# Antibody variants against a BrnT family toxin

The target is a bacterial BrnT family toxin: MPLTFEWDANKARTNLAKHGIGFEEASTVFGDNLSLTILDPLHSEMEDRFVTIGTSHRGKLLVVVHTERGENMRIISARPARRREQKSYEEKTSEIQ

The starting antibody Fv, numbered sequentially along its heavy (H:) and light (L:) chains, is: VH: QVQLQESGPGLVKPSETLSLTCTVSGFSVSSYYWHWVRQAPGKGLEWLGVIFADGSTYYNTPFTSRLTISVDTSKNQFSLKLSSVTAADTAVYYCAREFNTYLDHWGQGTLVTVSS VL: EIVLTQSPDFQSVTPKEKVTITCRASQSIGYEFHWYQQKPDQSPKLLIKHALLLESGIPSRFSGSGSGTDFTLTINSLEAEDAATYYCQQSYYYPWTFGQGTKLEIK

The two are predicted to dock like this:
Amino acid sequence: MPLTFEWDANKARTNLAKHGIGFEEASTVFGDNLSLTILDPLHSEMEDRFVTIGTSHRGKLLVVVHTERGENMRIISARPARRREQKSYEEKTSEIQ
Amino acid sequence: QVQLQESGPGLVKPSETLSLTCTVSGFSVSSYYWHWVRQAPGKGLEWLGVIFADGSTYYNTPFTSRLTISVDTSKNQFSLKLSSVTAADTAVYYCAREFNTYLDHWGQGTLVTVSS
Amino acid sequence: EIVLTQSPDFQSVTPKEKVTITCRASQSIGYEFHWYQQKPDQSPKLLIKHALLLESGIPSRFSGSGSGTDFTLTINSLEAEDAATYYCQQSYYYPWTFGQGTKLEIK
Repeated sequence: MPLTFEWDANKARTNLAKHGIGFEEASTVFGDNLSLTILDPLHSEMEDRFVTIGTSHRGKLLVVVHTERGENMRIISARPARRREQKSYEEKTSEIQ
Repeated sequence: QVQLQESGPGLVKPSETLSLTCTVSGFSVSSYYWHWVRQAPGKGLEWLGVIFADGSTYYNTPFTSRLTISVDTSKNQFSLKLSSVTAADTAVYYCAREFNTYLDHWGQGTLVTVSS
Repeated sequence: EIVLTQSPDFQSVTPKEKVTITCRASQSIGYEFHWYQQKPDQSPKLLIKHALLLESGIPSRFSGSGSGTDFTLTINSLEAEDAATYYCQQSYYYPWTFGQGTKLEIK
């Protein structure tokens, strides 16, 4: 069974309108071998959230907020990376070299 | 249920190639990242490497010249080959699945002894 | 390479007591850090993921804390079945690394 994604359809539409990023494209970030995933400790008490910084199949560096739902990844939001996230990604990929 | 099972020869002669296979049940091998970890008798865990969903790999530094991890999607398996083995390569070898950057499923482990 | 140093190497403890095991990373790794339990002749089992989060099916007497460079595994009210070796592991940079292990024995 492949890595499976889920999301709220209304949130996906809002995210596309707000950030220009569809959740289908956001899901392809999890195919980036060099992605950086960070636990978000300021998250609400209802569920734990993660932030993944990685390159989509369209070559865009994205910040994807997600949570674990059983064996699935639930995508909560996605946006283009800003300079701080770009720098973190570049620093990690430089260390792997 | 995800199940991983290592298989291969338990005895390998020095200078030869150690070859192991991990058979994956419950999930497609092409959908996750897969790791090899070993443990010499009485010692700690040593990470060997990973194979990514696209078939690319990353190996721990001491093993970059000797280690090959590959995947066979038709058999739902991934494999380890370690060339030019010595007694120092005697260990229990584990395969493991990565989910969200942690190793959530491990095989039972298989002991490989390197001896003449 | 990120070195993880556990303390103590070995601890003999009485059931029902609180046990604390620490792990220090040679550089900041945020929360990309996990704890595993290995009982004799068994494979490792995930206990705590991302420093803080209890894995499904693990008893609530186990907890994790810390971030950055200093991490702690706590066992409240130790049970006899908790006799095992405990390993920390970082997933922040390749190569992934484990701590040297902490062996707990029950008196």

All structures and outcomes here are computed predictions, not laboratory measurements.

## Round 1: H:tyrosine 102 to arginine and L:tyrosine 93 to arginine

Evaluated with both arginines, this binder is predicted to bind more strongly than the starting design. H:Tyr102 hydrogen bonds to and rests against target Glu68, whereas H:Arg102 forms a salt bridge with it. L:Arg93 keeps the tyrosine's packing against target Glu95 and adds a salt bridge. Positive charges probably suit these carboxylates, although neither swap can be credited separately. Both are carried forward.

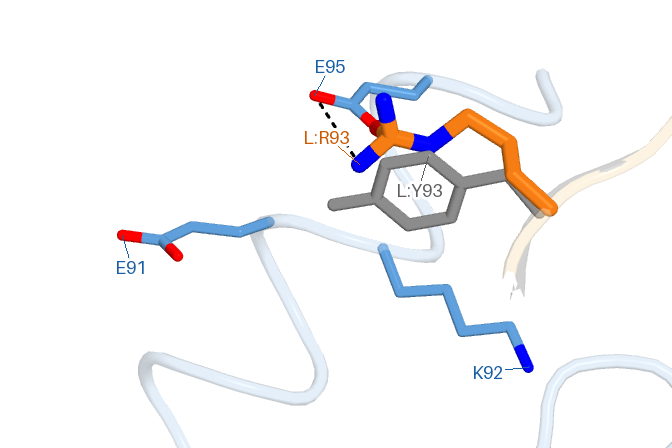
L:tyrosine 93 to arginine, with the old side chain gray, the new one orange, and target Glu91, Lys92 and Glu95 blue. In every panel, a dashed line is a polar contact in that particular model; the text goes by what most predictions agree on, which may be fewer bonds.

## Round 2: H:tyrosine 32 to phenylalanine

With phenylalanine here, predicted affinity stays level with the best design so far. Either ring lies against target Leu3, which suggests that the tyrosine hydroxyl adds little. H:Tyr32 stays.

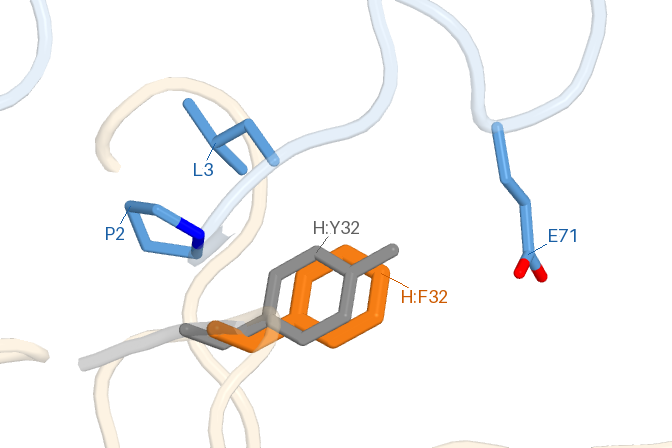
H:tyrosine 32 to phenylalanine, near target Pro2, Leu3 and Glu71.

## Round 3: L:leucine 53 to tryptophan and L:tyrosine 92 to arginine

The affinity prediction for this pair is a steep decline from the best design so far. Beforehand, L:Leu53 fits against target Leu39, Asp48 and Phe50, and L:Tyr92 against target Leu36. The variant cannot be placed reliably on the target, so its contacts are unknown. Tryptophan may be too bulky, or arginine may suit a nonpolar neighbor poorly. Neither swap is kept.

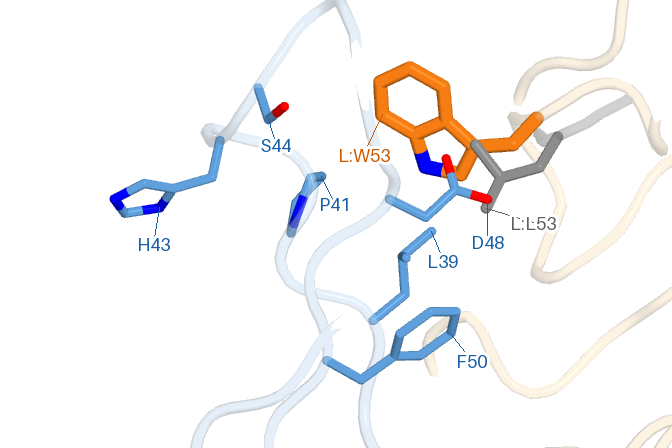
L:leucine 53 to tryptophan, with target residues including Leu39, Asp48 and Phe50.

## Round 4: H:threonine 101 to lysine

Against the target, the lysine form is predicted to perform better than the best design so far. H:Thr101 only grazes target Thr37. H:Lys101 packs against that residue and hydrogen bonds to the backbone of target Ser35, while H:Phe99 gains contact with target Asn72. The longer reach appears to outweigh any repulsion from nearby target Lys92. The swap is kept.

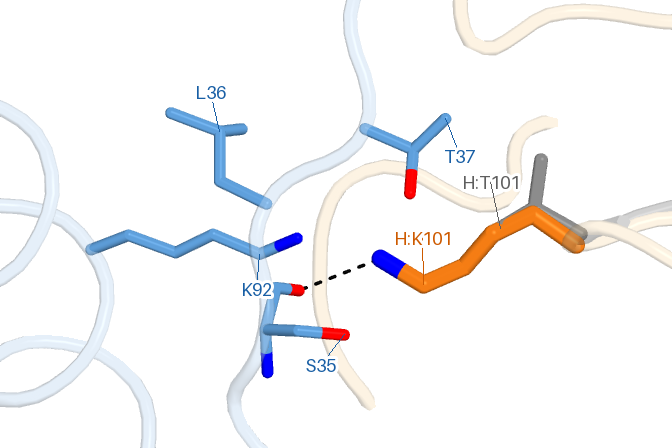
H:threonine 101 to lysine, beside target Ser35, Leu36, Thr37 and Lys92.

## Round 5: L:arginine 93 to asparagine

Modelled binding after this swap is weaker than in the best design so far. L:Arg93 offers target Glu95 both packing and a salt bridge, but the shorter, neutral L:Asn93 offers only a hydrogen bond. H:Phe99 also loses contact with target Asn72. Arginine's length, its charge or both probably matter, and it stays.

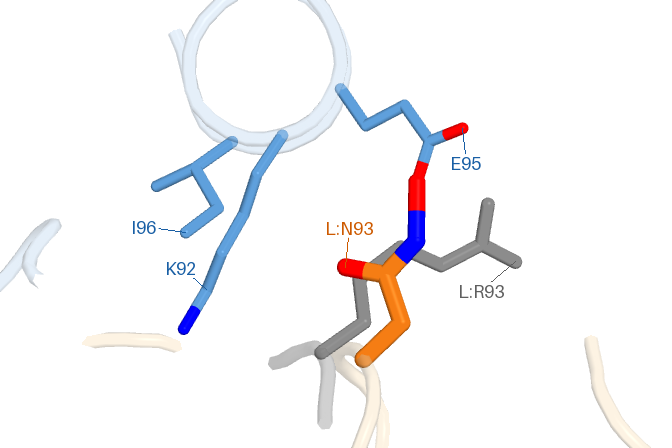
L:arginine 93 to asparagine, near target Lys92, Glu95 and Ile96.

## Round 6: L:histidine 50 to lysine

Evaluated with lysine here, the binder is expected to bind more weakly than the best design so far. L:His50 sits against target Leu39 and Phe50, while L:Lys50 retains only Phe50, and H:Lys101 stops packing against target Thr37. A compact ring seems to fit this nonpolar patch better than a flexible, charged chain. The histidine is retained.

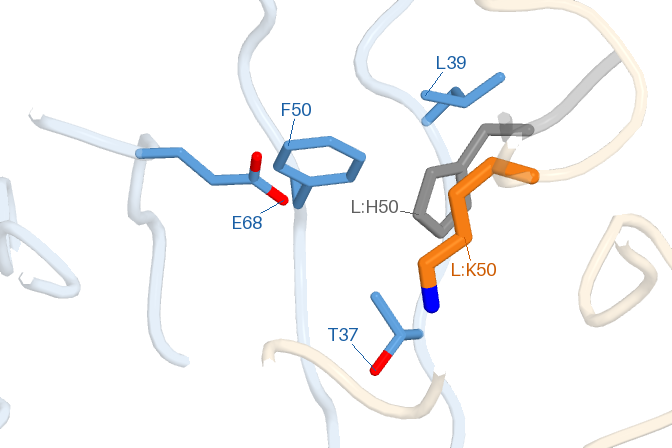
L:histidine 50 to lysine, with target Thr37, Leu39, Phe50 and Glu68.

## Round 7: H:glycine 26 to aspartate

With aspartate in place of glycine, computed affinity stays where it was. Neither residue makes a lasting contact with the target, so the added charge presumably has nothing to act on. The swap is set aside.

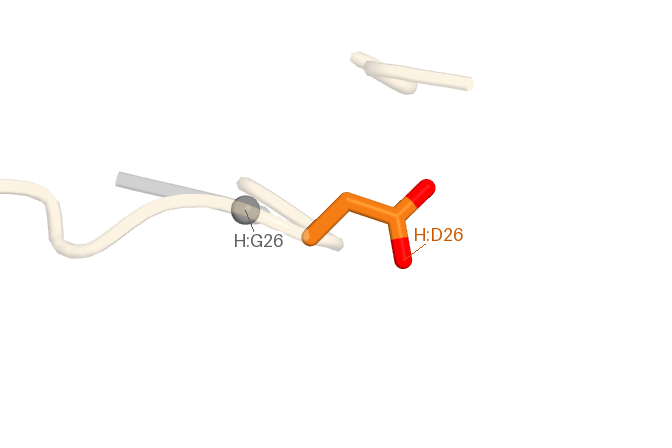
H:glycine 26 to aspartate, with no target residue close enough to draw.

## Round 8: H:tyrosine 32 to tryptophan

Predicted affinity with tryptophan shows no real departure from the best design so far. In that design, H:Tyr32 hydrogen bonds to the backbone of target Glu71. H:Trp32 instead hydrogen bonds to target Thr4 and lies against Thr4 and Met73. Meanwhile, packing is lost between H:Phe27 and target Glu71, and between H:Lys101 and target Thr37. Gains and losses plausibly cancel, and the tyrosine remains.

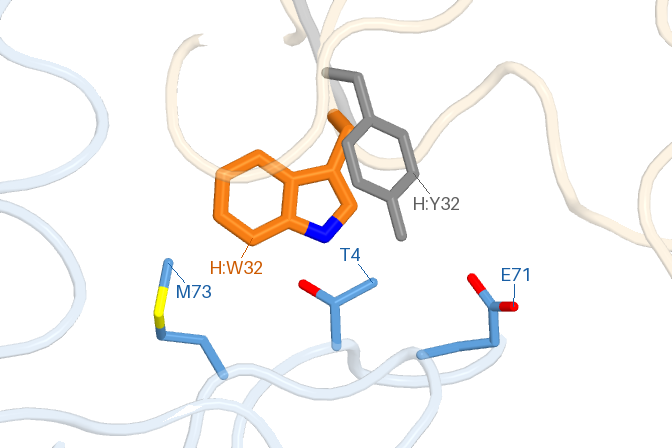
H:tyrosine 32 to tryptophan, near target Thr4, Glu71 and Met73.

## Round 9: L:tyrosine 92 to phenylalanine

The phenylalanine form is predicted to perform on a par with the best design so far. Both rings contact target Leu36, and the backbone hydrogen bond to target Lys92 survives. L:Phe92 adds packing against that lysine, as does H:Tyr32 against target Leu3, without evident benefit. The hydroxyl seems dispensable, but the swap is not adopted.

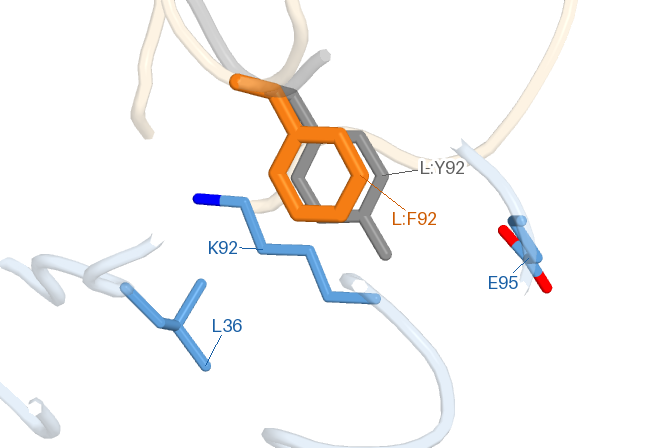
L:tyrosine 92 to phenylalanine, beside target Leu36, Lys92 and Glu95.

## Round 10: H:glycine 26 to arginine and H:histidine 105 to tyrosine

Computed binding after these swaps is about the same as before. Neither original residue engages the target steadily. H:Arg26 does not either, and H:Tyr105 merely brushes target Glu71. Both positions appear too peripheral to matter much, and neither swap is carried forward.

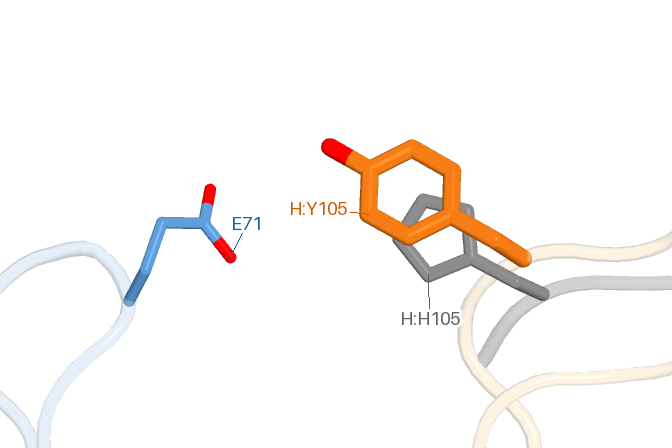
H:histidine 105 to tyrosine, near target Glu71.

## Round 11: L:tyrosine 31 to threonine

Evaluated with threonine here, the binder is predicted to bind more strongly than the best design so far. L:Tyr31 rests on target Leu39 and Pro41, whereas L:Thr31 only skims Leu39. Since packing is lost, the contacts do not explain the gain. A smaller side chain might let the surrounding loop settle more comfortably, but that is conjecture. The threonine is kept.

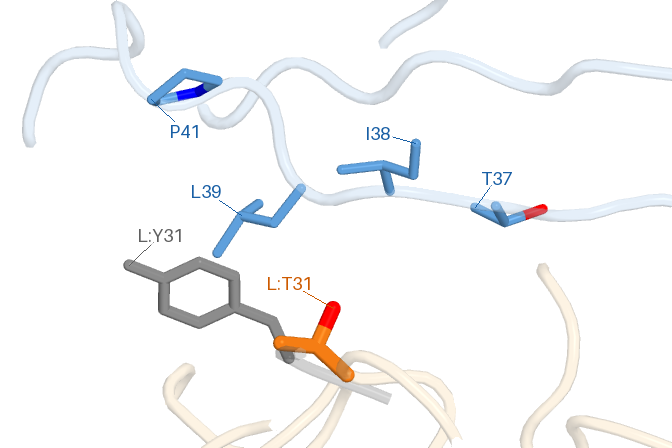
L:tyrosine 31 to threonine, with target Thr37, Ile38, Leu39 and Pro41.

## Round 12: L:leucine 53 to valine

With valine here, modelled affinity holds steady. The shorter L:Val53 still meets target Leu39 and Asp48 but no longer reaches Phe50, and H:Tyr33 loses its packing against target Phe30. A somewhat smaller aliphatic side chain thus appears tolerable. L:Leu53 stays.

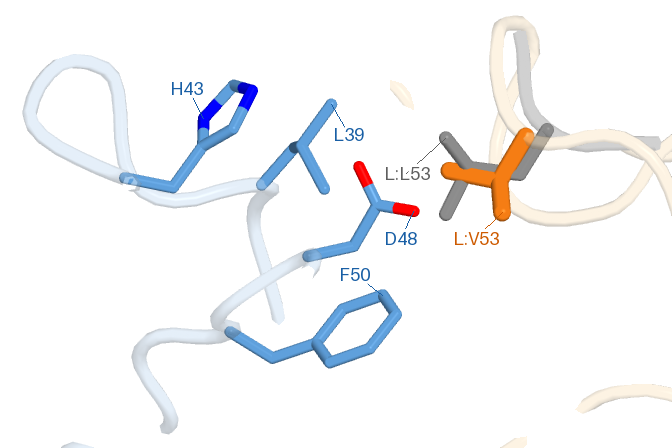
L:leucine 53 to valine, near target Leu39, His43, Asp48 and Phe50.

## Round 13: H:lysine 101 to serine and L:arginine 93 to asparagine

The affinity prediction for this pair is a large decline from the best design so far. H:Ser101 loses the lysine's hydrogen bonds to target Ser35 and scarcely reaches Thr37. L:Asn93 keeps contact with target Ile96, but gives up the arginine's salt bridge and packing with Glu95 and its hydrogen bond to the Lys92 backbone.

The asparagine alone costs less in round 5, albeit in an earlier design, so shortening both side chains probably compounds the loss. Neither swap is kept.

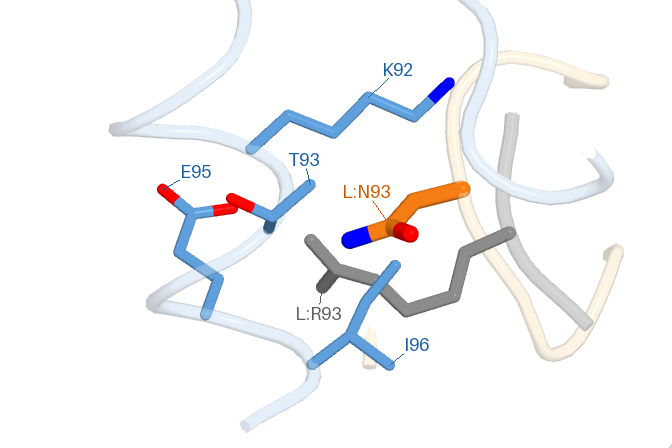
L:arginine 93 to asparagine, with target Lys92, Thr93, Glu95 and Ile96.

## Round 14: H:tyrosine 33 to asparagine and L:glycine 30 to tyrosine

Against the target, this form is predicted to perform better than the best design so far. Where L:Gly30 has no stable contact, L:Tyr30 lies against target Leu36 and Ile38 and hydrogen bonds to Glu91. H:Asn33 gives up the tyrosine's packing and backbone hydrogen bond with target Phe30, and only lightly touches target Asn33.

Elsewhere, H:Lys101 gains a hydrogen bond to target Thr37. L:Arg93 gains one to the backbone of target Glu91, while losing its packing against Glu95 and Ile96. The new tyrosine, with its nonpolar ring and polar tip, suits its mixed surroundings, but the effects of the swaps cannot be separated. Both are carried forward.

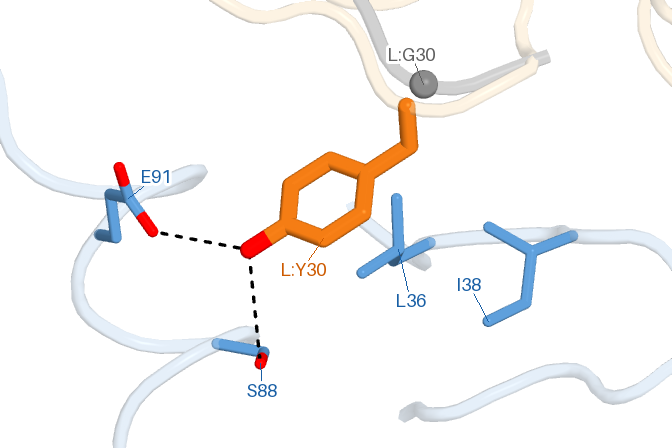
L:glycine 30 to tyrosine, beside target Leu36, Ile38, Ser88 and Glu91.

## Round 15: H:serine 28 to glycine and H:arginine 97 to asparagine

Predicted binding after these swaps is essentially unchanged. H:Ser28 grazes target Met1 and H:Arg97 forms a salt bridge with target Glu71, while neither replacement holds a contact. New packing of H:Tyr32 against target Pro2 and of H:Phe99 against target Met73 may compensate. The pair is set aside.

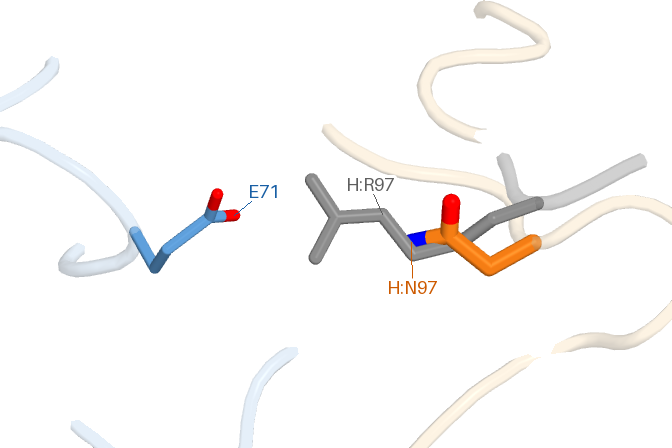
H:arginine 97 to asparagine, near target Glu71.

## Round 16: H:arginine 97 to asparagine

Evaluated with this swap alone, the binder is expected to bind about as strongly as the best design so far. The salt bridge to target Glu71 again disappears, and H:Phe99 picks up contacts with target Leu3 and Met73. The bridge may contribute little, or the extra packing may offset its loss. H:Arg97 stays.

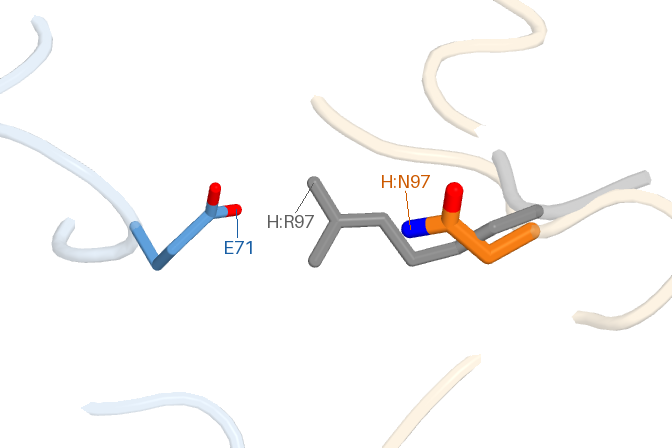
H:arginine 97 to asparagine, shown with target Glu71.

## Round 17: H:serine 28 to proline

With proline here, computed affinity stays where it was. H:Pro28 packs against target Met1, which the serine hardly reaches. Chain ends are often mobile, which may be why the closer contact brings no benefit. The serine is retained.

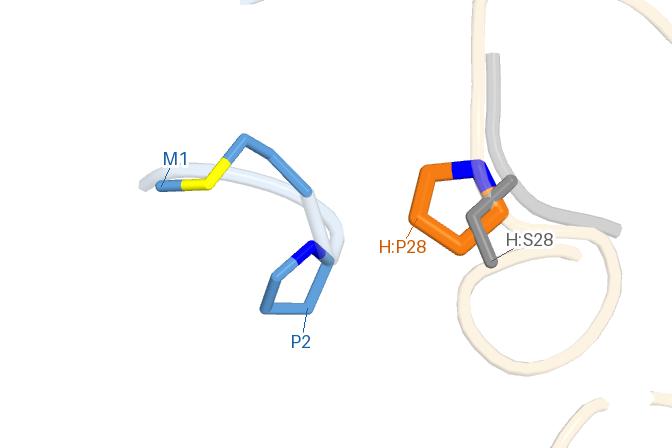
H:serine 28 to proline, beside target Met1 and Pro2.

## The final design

The best design overall comes from round 14 and is predicted to bind far more strongly than the start. It carries H:Asn33, H:Lys101, H:Arg102, L:Tyr30, L:Thr31 and L:Arg93, and its interface is modelled with confidence.

Its sequence is: VH: QVQLQESGPGLVKPSETLSLTCTVSGFSVSSYNWHWVRQAPGKGLEWLGVIFADGSTYYNTPFTSRLTISVDTSKNQFSLKLSSVTAADTAVYYCAREFNKRLDHWGQGTLVTVSS VL: EIVLTQSPDFQSVTPKEKVTITCRASQSIYTEFHWYQQKPDQSPKLLIKHALLLESGIPSRFSGSGSGTDFTLTINSLEAEDAATYYCQQSYRYPWTFGQGTKLEIK

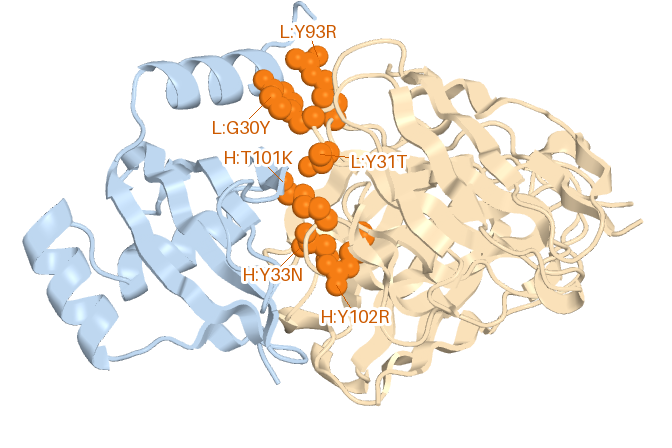
The whole final complex, with the target pale blue, the binder pale orange and side chains that differ from the start as orange spheres.

## What this target wants from a binder

The predictions favor long, positive side chains in the third loop of each chain. H:Lys101 reaches target Ser35 and Thr37. L:Arg93 pairs with target Glu95 in earlier designs and with the backbone of Glu91 and Lys92 in the final one, so reach and hydrogen bonding may matter as much as charge. Target Glu68 takes salt bridges from H:Arg102 and L:Lys49 and a hydrogen bond from H:Asn100, while target Lys92 pairs with L:Glu32, although none of these binder residues is tested alone.

Over target Leu36, Ile38, Leu39 and Phe50, the predictions favor rings and moderately sized aliphatic groups: L:His50, tyrosine or phenylalanine at L:92, and leucine or valine at L:53. L:Tyr30 is favored in combination with H:Asn33, and threonine is preferred to tyrosine at L:31.

They argue against short replacements for H:Lys101 and L:Arg93, against lysine at L:50, and against combining L:Trp53 with L:Arg92. The swaps tried at H:26, H:28, H:32, H:97 and H:105 leave predicted binding about the same, even where they add a contact or remove a salt bridge.